Engineer: The target is the copper chaperone CopZ from Carnobacteriaceae: MKKEMKIAGMKCEGCANTVSKKFEAVSGVERAVIDLENQQAIVESEKDIPTSAFKEALADTPYEVVG

The starting nanobody, numbered sequentially like the target, is: DVQLVESGGGLVQAGGSLRVSCAASGRTSRINAMGWFRQAPGKEREFVAAIHILFGNTYYADSVKGRFTISRDSAKNTVYLQMNSLKPEDTAVYYCAASESKVLTGPSGEGFYDYWGQGTQVTVSS

Computed backbone of the complex, before any changes:
């Protein structure tokens, strides 16, 4: 299953790497890839994972799931 | 391990078309992007085209925009480079490259790619 999300606040490759790592720590996520230029993430998983889980994964970061 | 094998190179007249292919094998589930570079004799290797496997974005060097098209067969882990309106200056060894990077940034740079094929010769005669 793939979920596409818009992420606010990513300004550099280090920011994007942090988001990828935070998303990959969510239970059931197989990989998380980031398109920095377009402020997007795609998450692959075996099960449908609610957006709230990804919002929580970023709770202590300056980055935010906005779409 | 990922292995990349290019095919489809050859001799073609100027104005003609050619399609080269790159088949990926091995641990291909880790590949997020694939691309093409080329190197003419006595020149540095240069970016030609790339495609991101999950996002689907495509990228082209200015010198090939409108003439070359990169595409992917999702079922086969294979990318193609369709080269139309070929010119003698397109003569080069064409290399396939693949990336495991989780962050899409700078796909025109050689440093973005983790795996490289051995190349296929494309020769465009006048």
């Amino acid at each position: 299953m793939k979920k596409e999300m818009k992420i606010a606040g990513m300004k550099c490759e280090g920011c994007a790497n942090t988001v990828s790592k935070k998303f990959e720590a969510v239970s059931g996520v197989e990989r998380a890839v980031i398109d920095l230029e377009n402020q997007q993430a795609i998450v692959e998983s075996e099960k449908d994972i609610p957006t709230s889980a990804f919002k929580e994964a970023l709770a202590d970061t300056p980055y935010e799931v906005v779409g | 391990d990922v292995q990349l094998v290019e095919s489809g190179g050859g001799l073609v007249q100027a104005g003609g078309s050619l399609r080269v292919s790159c088949a990926a094998s091995g641990r291909t589930s880790r590949i997020n992007a694939m691309g093409w570079f080329r190197q003419a004799p006595g020149k540095e290797r240069e970016f030609v085209a790339a495609i991101h496997i999950l996002f689907g974005n495509t990228y082209y060097a200015d010198s090939v925009k409108g003439r070359f098209t990169i595409s992917r067969d999702s079922a086969k882990n294979t990318v193609y480079l369709q080269m139309n309106s070929l010119k003698p200056e397109d003569t080069a060894v064409y290399y396939c490259a693949a990336s495991e990077s989780k962050v899409l940034t700078g796909p025109s740079g050689e440093g973005f790619y983790d795996y490289w094929g051995q190349g296929t010769q494309v020769t465009v005669s006048s």

Analyst: Every structure here is a prediction, and each effect on binding is judged by computation rather than measured.

Engineer: What happens with p.Arg30Glu in CDR1, p.Phe55Trp in CDR2 and p.Leu104Arg in CDR3?

Analyst: Predicted binding is sharply reduced, so the starting design remains the template. There, Phe55 rests on the target's strands at Val33, Ile34, Asp35, Gln40, Ala41 and Ile42. Leu104 pairs its backbone with target Ile34 and lies against Asp35, while Arg30 only grazes target Arg31. The variant cannot be placed reliably, and no single substitution can be blamed.

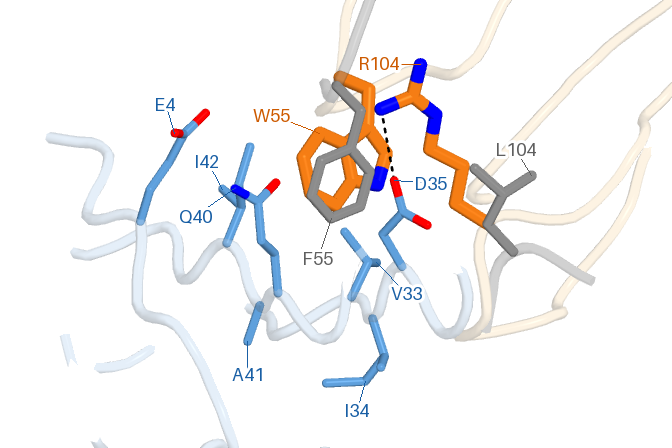
The substitutions p.Phe55Trp and p.Leu104Arg near target Val33, Ile34, Asp35 and Ile42, with old side chains gray, new ones orange and target residues blue. Here and below, any dashes link polar atoms that lie close in one sampled model; some don't hold up in repeat predictions, and the text doesn't count them.

Engineer: How about p.Asn57His in CDR2, with p.Lys102Tyr and p.Val103Asn in CDR3?

Analyst: This set underperforms badly in silico. His57 loses Asn57's hydrogen bond to target Asp35. Tyr102 keeps a backbone bond to Ile34 but gives up Lys102's salt bridge with Glu24, settling against the target's helix. Asn103 no longer covers Ala16 and Asn17 as valine does. Both new CDR3 residues hydrogen-bond to target Glu13, apparently too little compensation.

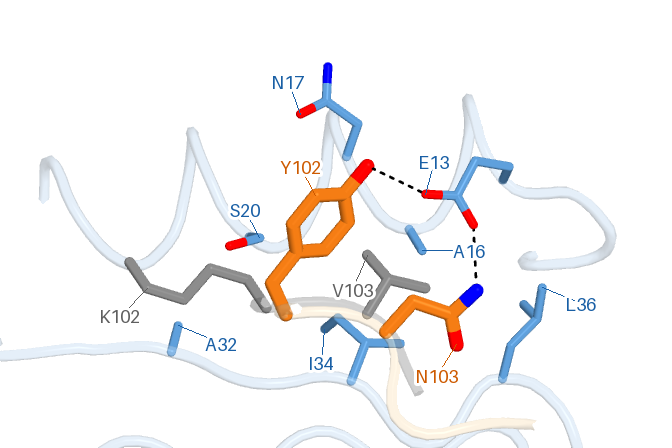
The substitutions p.Lys102Tyr and p.Val103Asn beside target Glu13, Ala16, Asn17 and Ser20.

Engineer: And p.His52Ile and p.Leu54Ile in CDR2, plus p.Val103Thr?

Analyst: Together they are expected to reduce affinity greatly. In the template, His52 brushes target Val33, Leu54 nestles against Arg31, Val33 and Ile42, and Val103 meets the helix. No dependable complex emerges for the variant. Branching nearer the backbone at 54 or added polarity at 103 could matter, but this round cannot separate them.

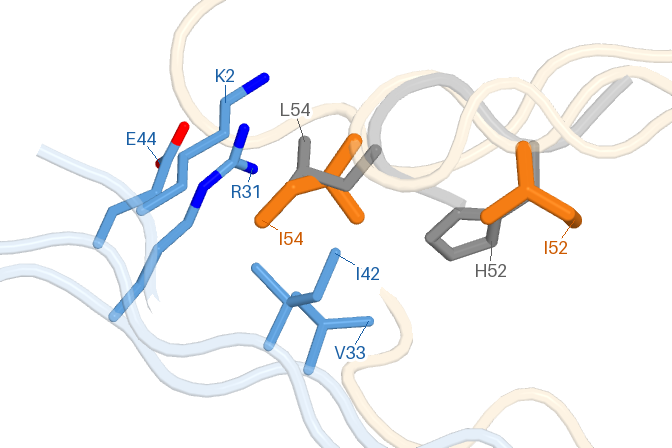
The substitutions p.Leu54Ile and p.His52Ile near target Arg31, Val33 and Ile42.

Engineer: What does p.Leu54Lys do alone?

Analyst: Predicted binding is heavily reduced, and the binder's position becomes uncertain. Lysine puts a positive charge where leucine covers the target's nonpolar Val33 and Ile42, next to its positive Arg31. The site probably prefers a hydrophobic side chain, and perhaps leucine's particular shape.

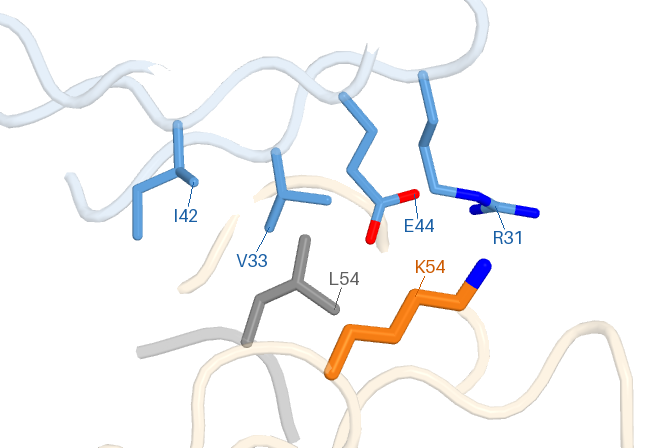
The substitution p.Leu54Lys with target Arg31, Val33, Ile42 and Glu44.

Engineer: What about p.Glu100Gln, p.Ser101Gly and p.Gly111Asp, all in CDR3?

Analyst: Predicted binding is essentially unchanged, and the template stays. None of these positions holds a lasting contact with the target before or after, which probably explains the tolerance. The binder's Val103 additionally reaches target Glu13, without evident benefit.

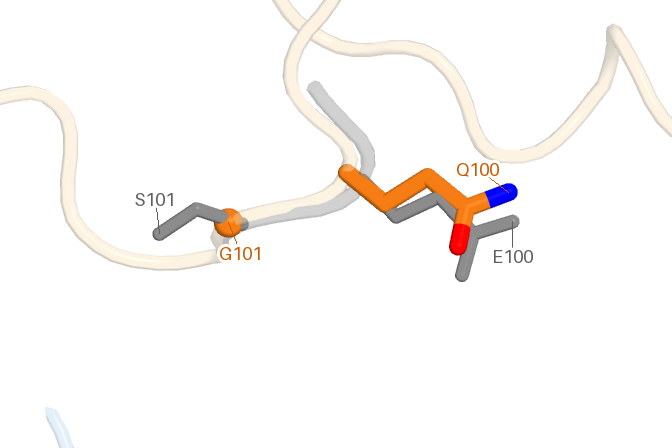
The substitutions p.Glu100Gln and p.Ser101Gly, with no target residue close enough to draw.

Engineer: How does p.Asn57Arg fare?

Analyst: It is expected to enhance affinity, and this design becomes the template. Asparagine's hydrogen bond to target Asp35 gives way to a salt bridge, and arginine also hydrogen-bonds to Gln40. Its length and positive charge seem well matched to this acidic, polar spot. The binder's Val103 also picks up target Glu13.

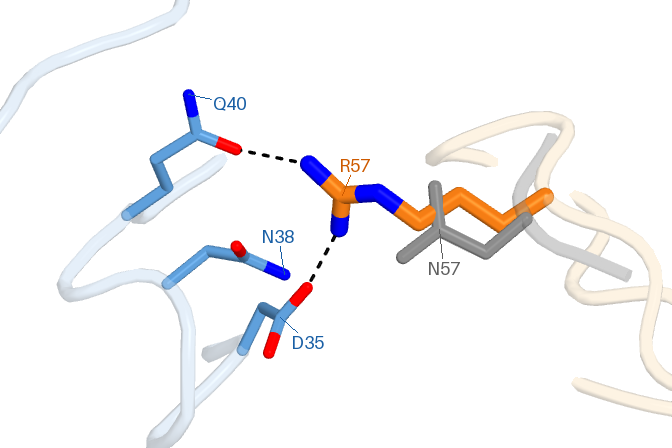
The substitution p.Asn57Arg with target Asp35, Asn38 and Gln40.

Engineer: What comes of p.Asn32Ala in CDR1, together with p.Phe55Tyr and p.Leu104Tyr?

Analyst: Predicted binding is far weaker, with no trustworthy arrangement of the pair. Alanine cannot supply the side-chain hydrogen bond that Asn32 may use to hold target Arg31, and it offers less surface to Val33. The tyrosines add a hydroxyl at 55 and bulk at 104, both against the target's strands. Any of these could contribute.

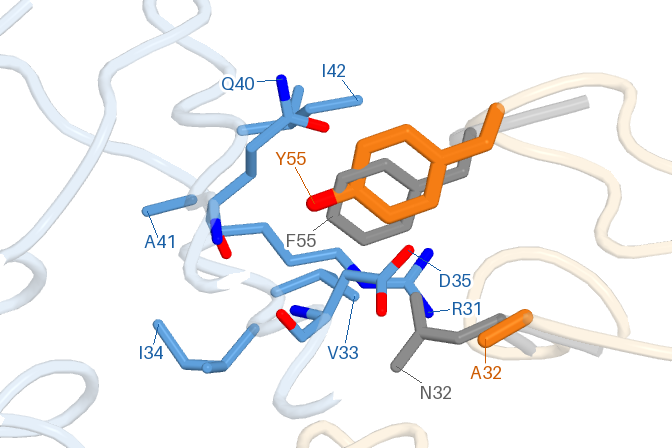
The substitutions p.Phe55Tyr and p.Asn32Ala near target Arg31, Val33, Asp35 and Ile42.

Engineer: And p.Asp114Asn in CDR3?

Analyst: It performs about level with the template in silico and is not kept. Neither side chain engages the target steadily, so removing this charge seems to matter little. The binder's Leu54 gains a contact with target Lys2, to no apparent advantage.

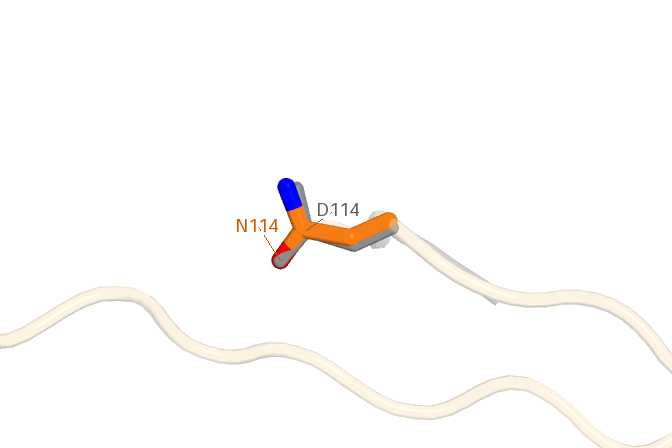
The substitution p.Asp114Asn, with no target residue near enough to show.

Engineer: What do p.His52Leu and p.Gly56Glu in CDR2 do alongside p.Thr105Ser in CDR3?

Analyst: Predicted binding is improved, and all three enter the template. Glu56 forms a salt bridge with target Lys2, where glycine has no steady partner. Ser105 keeps threonine's contact with target Glu13 and adds Leu36. Leu52 merely skims Asp35, whereas His52 leans on Val33 in the previous template.

Nearby, the binder's Leu54 gains a backbone hydrogen bond to Lys2, Lys102 lies closer against Glu24, and Leu104 trades Asp35 for Val33. The new charge pair is a plausible contributor, but the credit belongs to the set.

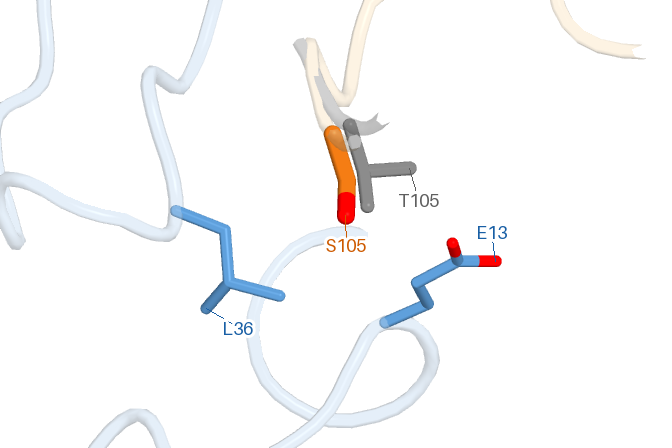
The substitution p.Thr105Ser with target Glu13 and Leu36.

Engineer: What about p.Asn32Leu, p.Arg57Leu and p.Ser105Thr?

Analyst: A large drop in affinity is expected. Leu32 still touches target Val33 but loses the hydrogen bond to Arg31, and Leu57 gives up the bonds to Asp35 and Gln40. The binder's Leu54 and Val103 also slip off Arg31 and Glu13, respectively. Thr105 retains serine's contacts, so the lost polar bonds are the likelier cause.

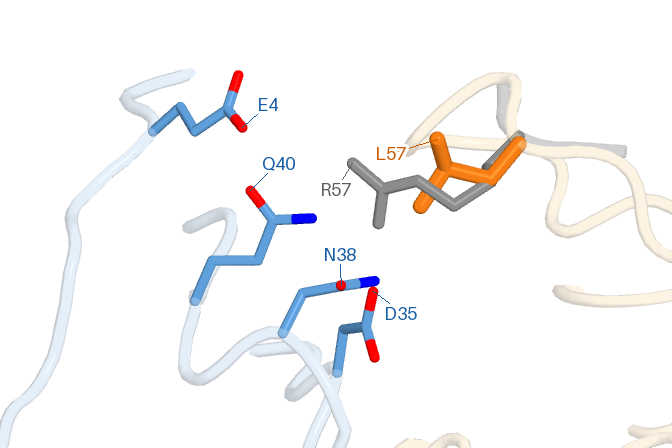
The substitution p.Arg57Leu near target Asp35, Asn38 and Gln40.

Engineer: And p.Ser29Tyr and p.Ile31Lys in CDR1, with p.Arg57Thr?

Analyst: The combination underperforms the template in silico. The binder's Ser29 and Ile31 each make a backbone hydrogen bond to target Arg31, and neither survives. Thr57, short and uncharged, hardly reaches target Asp35. With both loops losing bonds, the cost cannot be assigned to one.

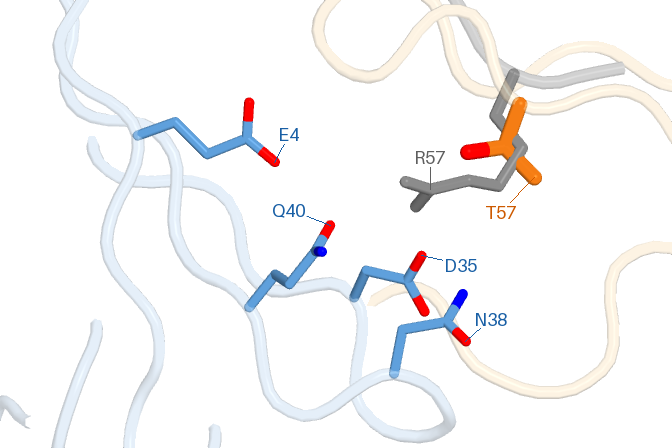
The substitution p.Arg57Thr near target Asp35, Asn38 and Gln40.

Engineer: Does p.Met34Val in CDR1 change anything?

Analyst: Predicted binding stays much the same, so the template keeps methionine. Neither residue has a stable target contact, which suggests that a smaller hydrophobic side chain here leaves the interface alone.

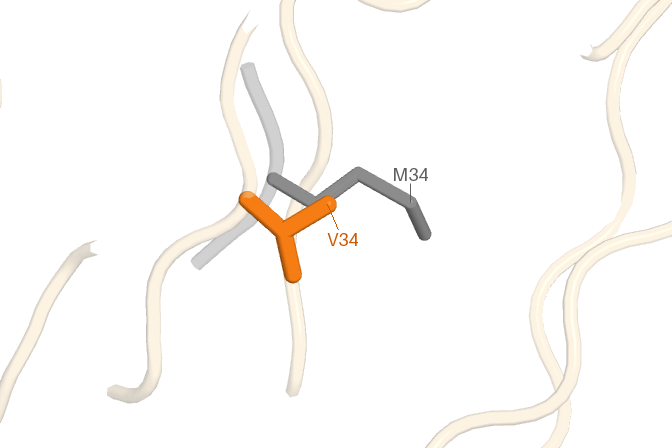
The substitution p.Met34Val, with no target residue within drawing distance.

Engineer: What is the effect of p.Phe55Leu?

Analyst: It is expected to reduce affinity. Leucine retains target Asp35 and Ile42 but lets go of Val33, Ile34, Gln40 and Ala41. The binder also loses Arg57's bond to Gln40, Lys102's packing against Glu24 and Ser105's contact with Glu13. Hydrophobicity alone seems insufficient, as the broad, flat ring may help seat both loops.

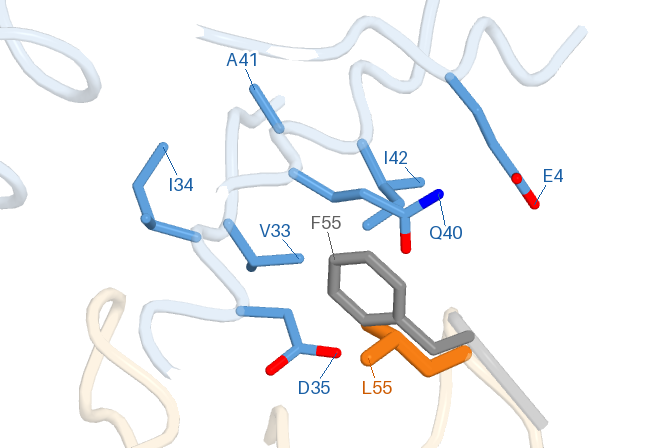
The substitution p.Phe55Leu with target Val33, Ile34, Asp35, Gln40, Ala41 and Ile42.

Engineer: And p.Arg57Glu?

Analyst: Predicted binding is reduced. The salt bridge to target Asp35 and the hydrogen bond to Gln40 disappear, leaving only glancing contact with those residues and Asn38. Glutamate brings a negative charge beside an aspartate, so this result supports charge pairing as the source of arginine's advantage.

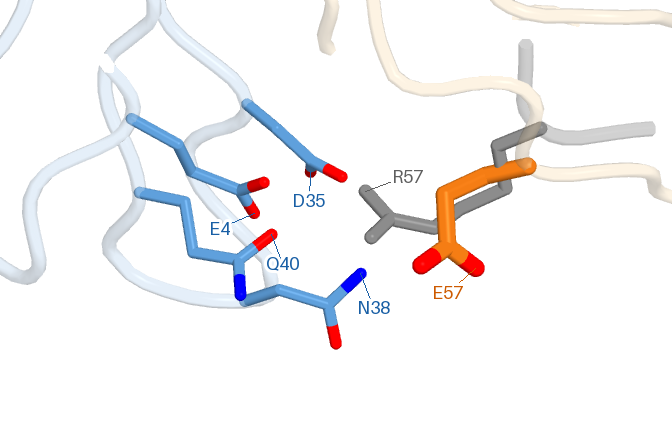
The substitution p.Arg57Glu near target Asp35, Asn38 and Gln40.

Engineer: How do p.Ile31Lys, p.Val103Gly and p.Ser105Gly turn out?

Analyst: They underperform by a wide margin in silico, and the docking becomes unreliable. Glycines remove the side chains that meet target Glu13, Ala16, Asn17 and Leu36, and may loosen CDR3 where it pairs with Ile34. Lys31 could also be repelled by target Arg31. These explanations remain untested individually.

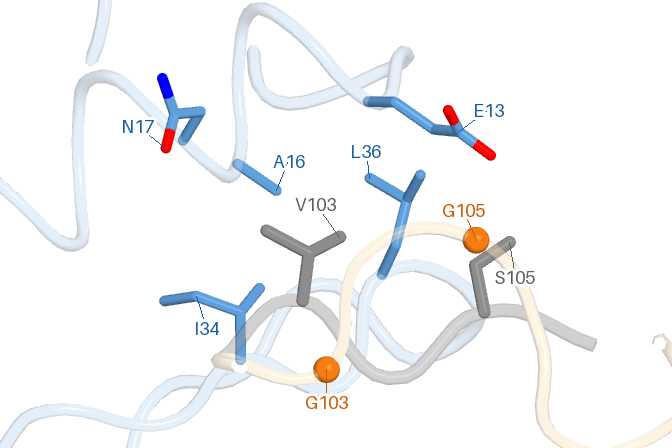
The substitutions p.Val103Gly and p.Ser105Gly near target Glu13, Ala16, Asn17 and Leu36.

Engineer: What about p.Phe55Tyr, p.Arg57Asp and p.Tyr59Trp around CDR2?

Analyst: Affinity is expected to fall steeply, and no credible binding geometry is found. Asp57 replaces the partner of target Asp35 with a like charge, Tyr55 adds a hydroxyl to a closely packed ring, and Trp59 enlarges a residue that only skirts target Asp35, Glu37 and Asn38. The charge reversal may explain part, but glutamate alone costs less, so the other substitutions or aspartate's shorter reach probably matter too.

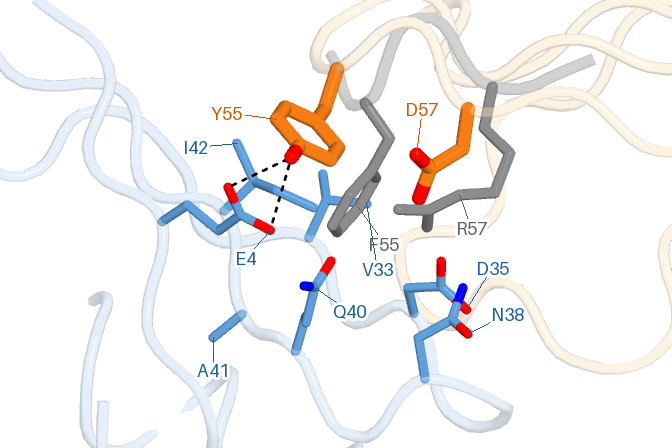
The substitutions p.Phe55Tyr and p.Arg57Asp near target Val33, Asp35, Gln40 and Ile42.

Engineer: Which design is best overall?

Analyst: The one carrying p.His52Leu, p.Gly56Glu, p.Asn57Arg and p.Thr105Ser. It far outperforms the start in silico, with a confidently predicted interface: DVQLVESGGGLVQAGGSLRVSCAASGRTSRINAMGWFRQAPGKEREFVAAILILFERTYYADSVKGRFTISRDSAKNTVYLQMNSLKPEDTAVYYCAASESKVLSGPSGEGFYDYWGQGTQVTVSS

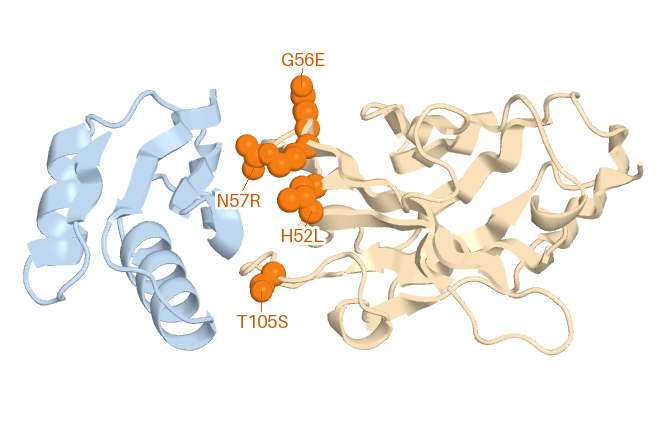
The whole final complex, with the target pale blue, the binder pale orange and side chains that differ from the start as orange spheres.

Engineer: So what does this target want from a binder?

Analyst: The predictions favor a hydrophobic center with matched charges around it. The binder's Leu54 and Phe55 cover the target's strands around Val33 and Ile42, and Arg57 pairs with Asp35 and Gln40. Single substitutions support each of those choices.

The remaining evidence comes from combinations and modelled contacts. It favors an acidic residue at 56 facing target Lys2, a basic one at 102 facing Glu24, and hydrogen bonds to Arg31 from Asn32 and the CDR1 backbone. In CDR3, Lys102 and Leu104 pair their backbones with target Ile34, while the compact Val103 and Ser105 fit against the helical residues.

The predictions argue against lysine at 54, giving up the ring at 55 and a negative charge at 57. Combinations that enlarge Phe55 or strip CDR3 side chains also fare poorly, while the substitutions tried away from the interface offer no predicted gain.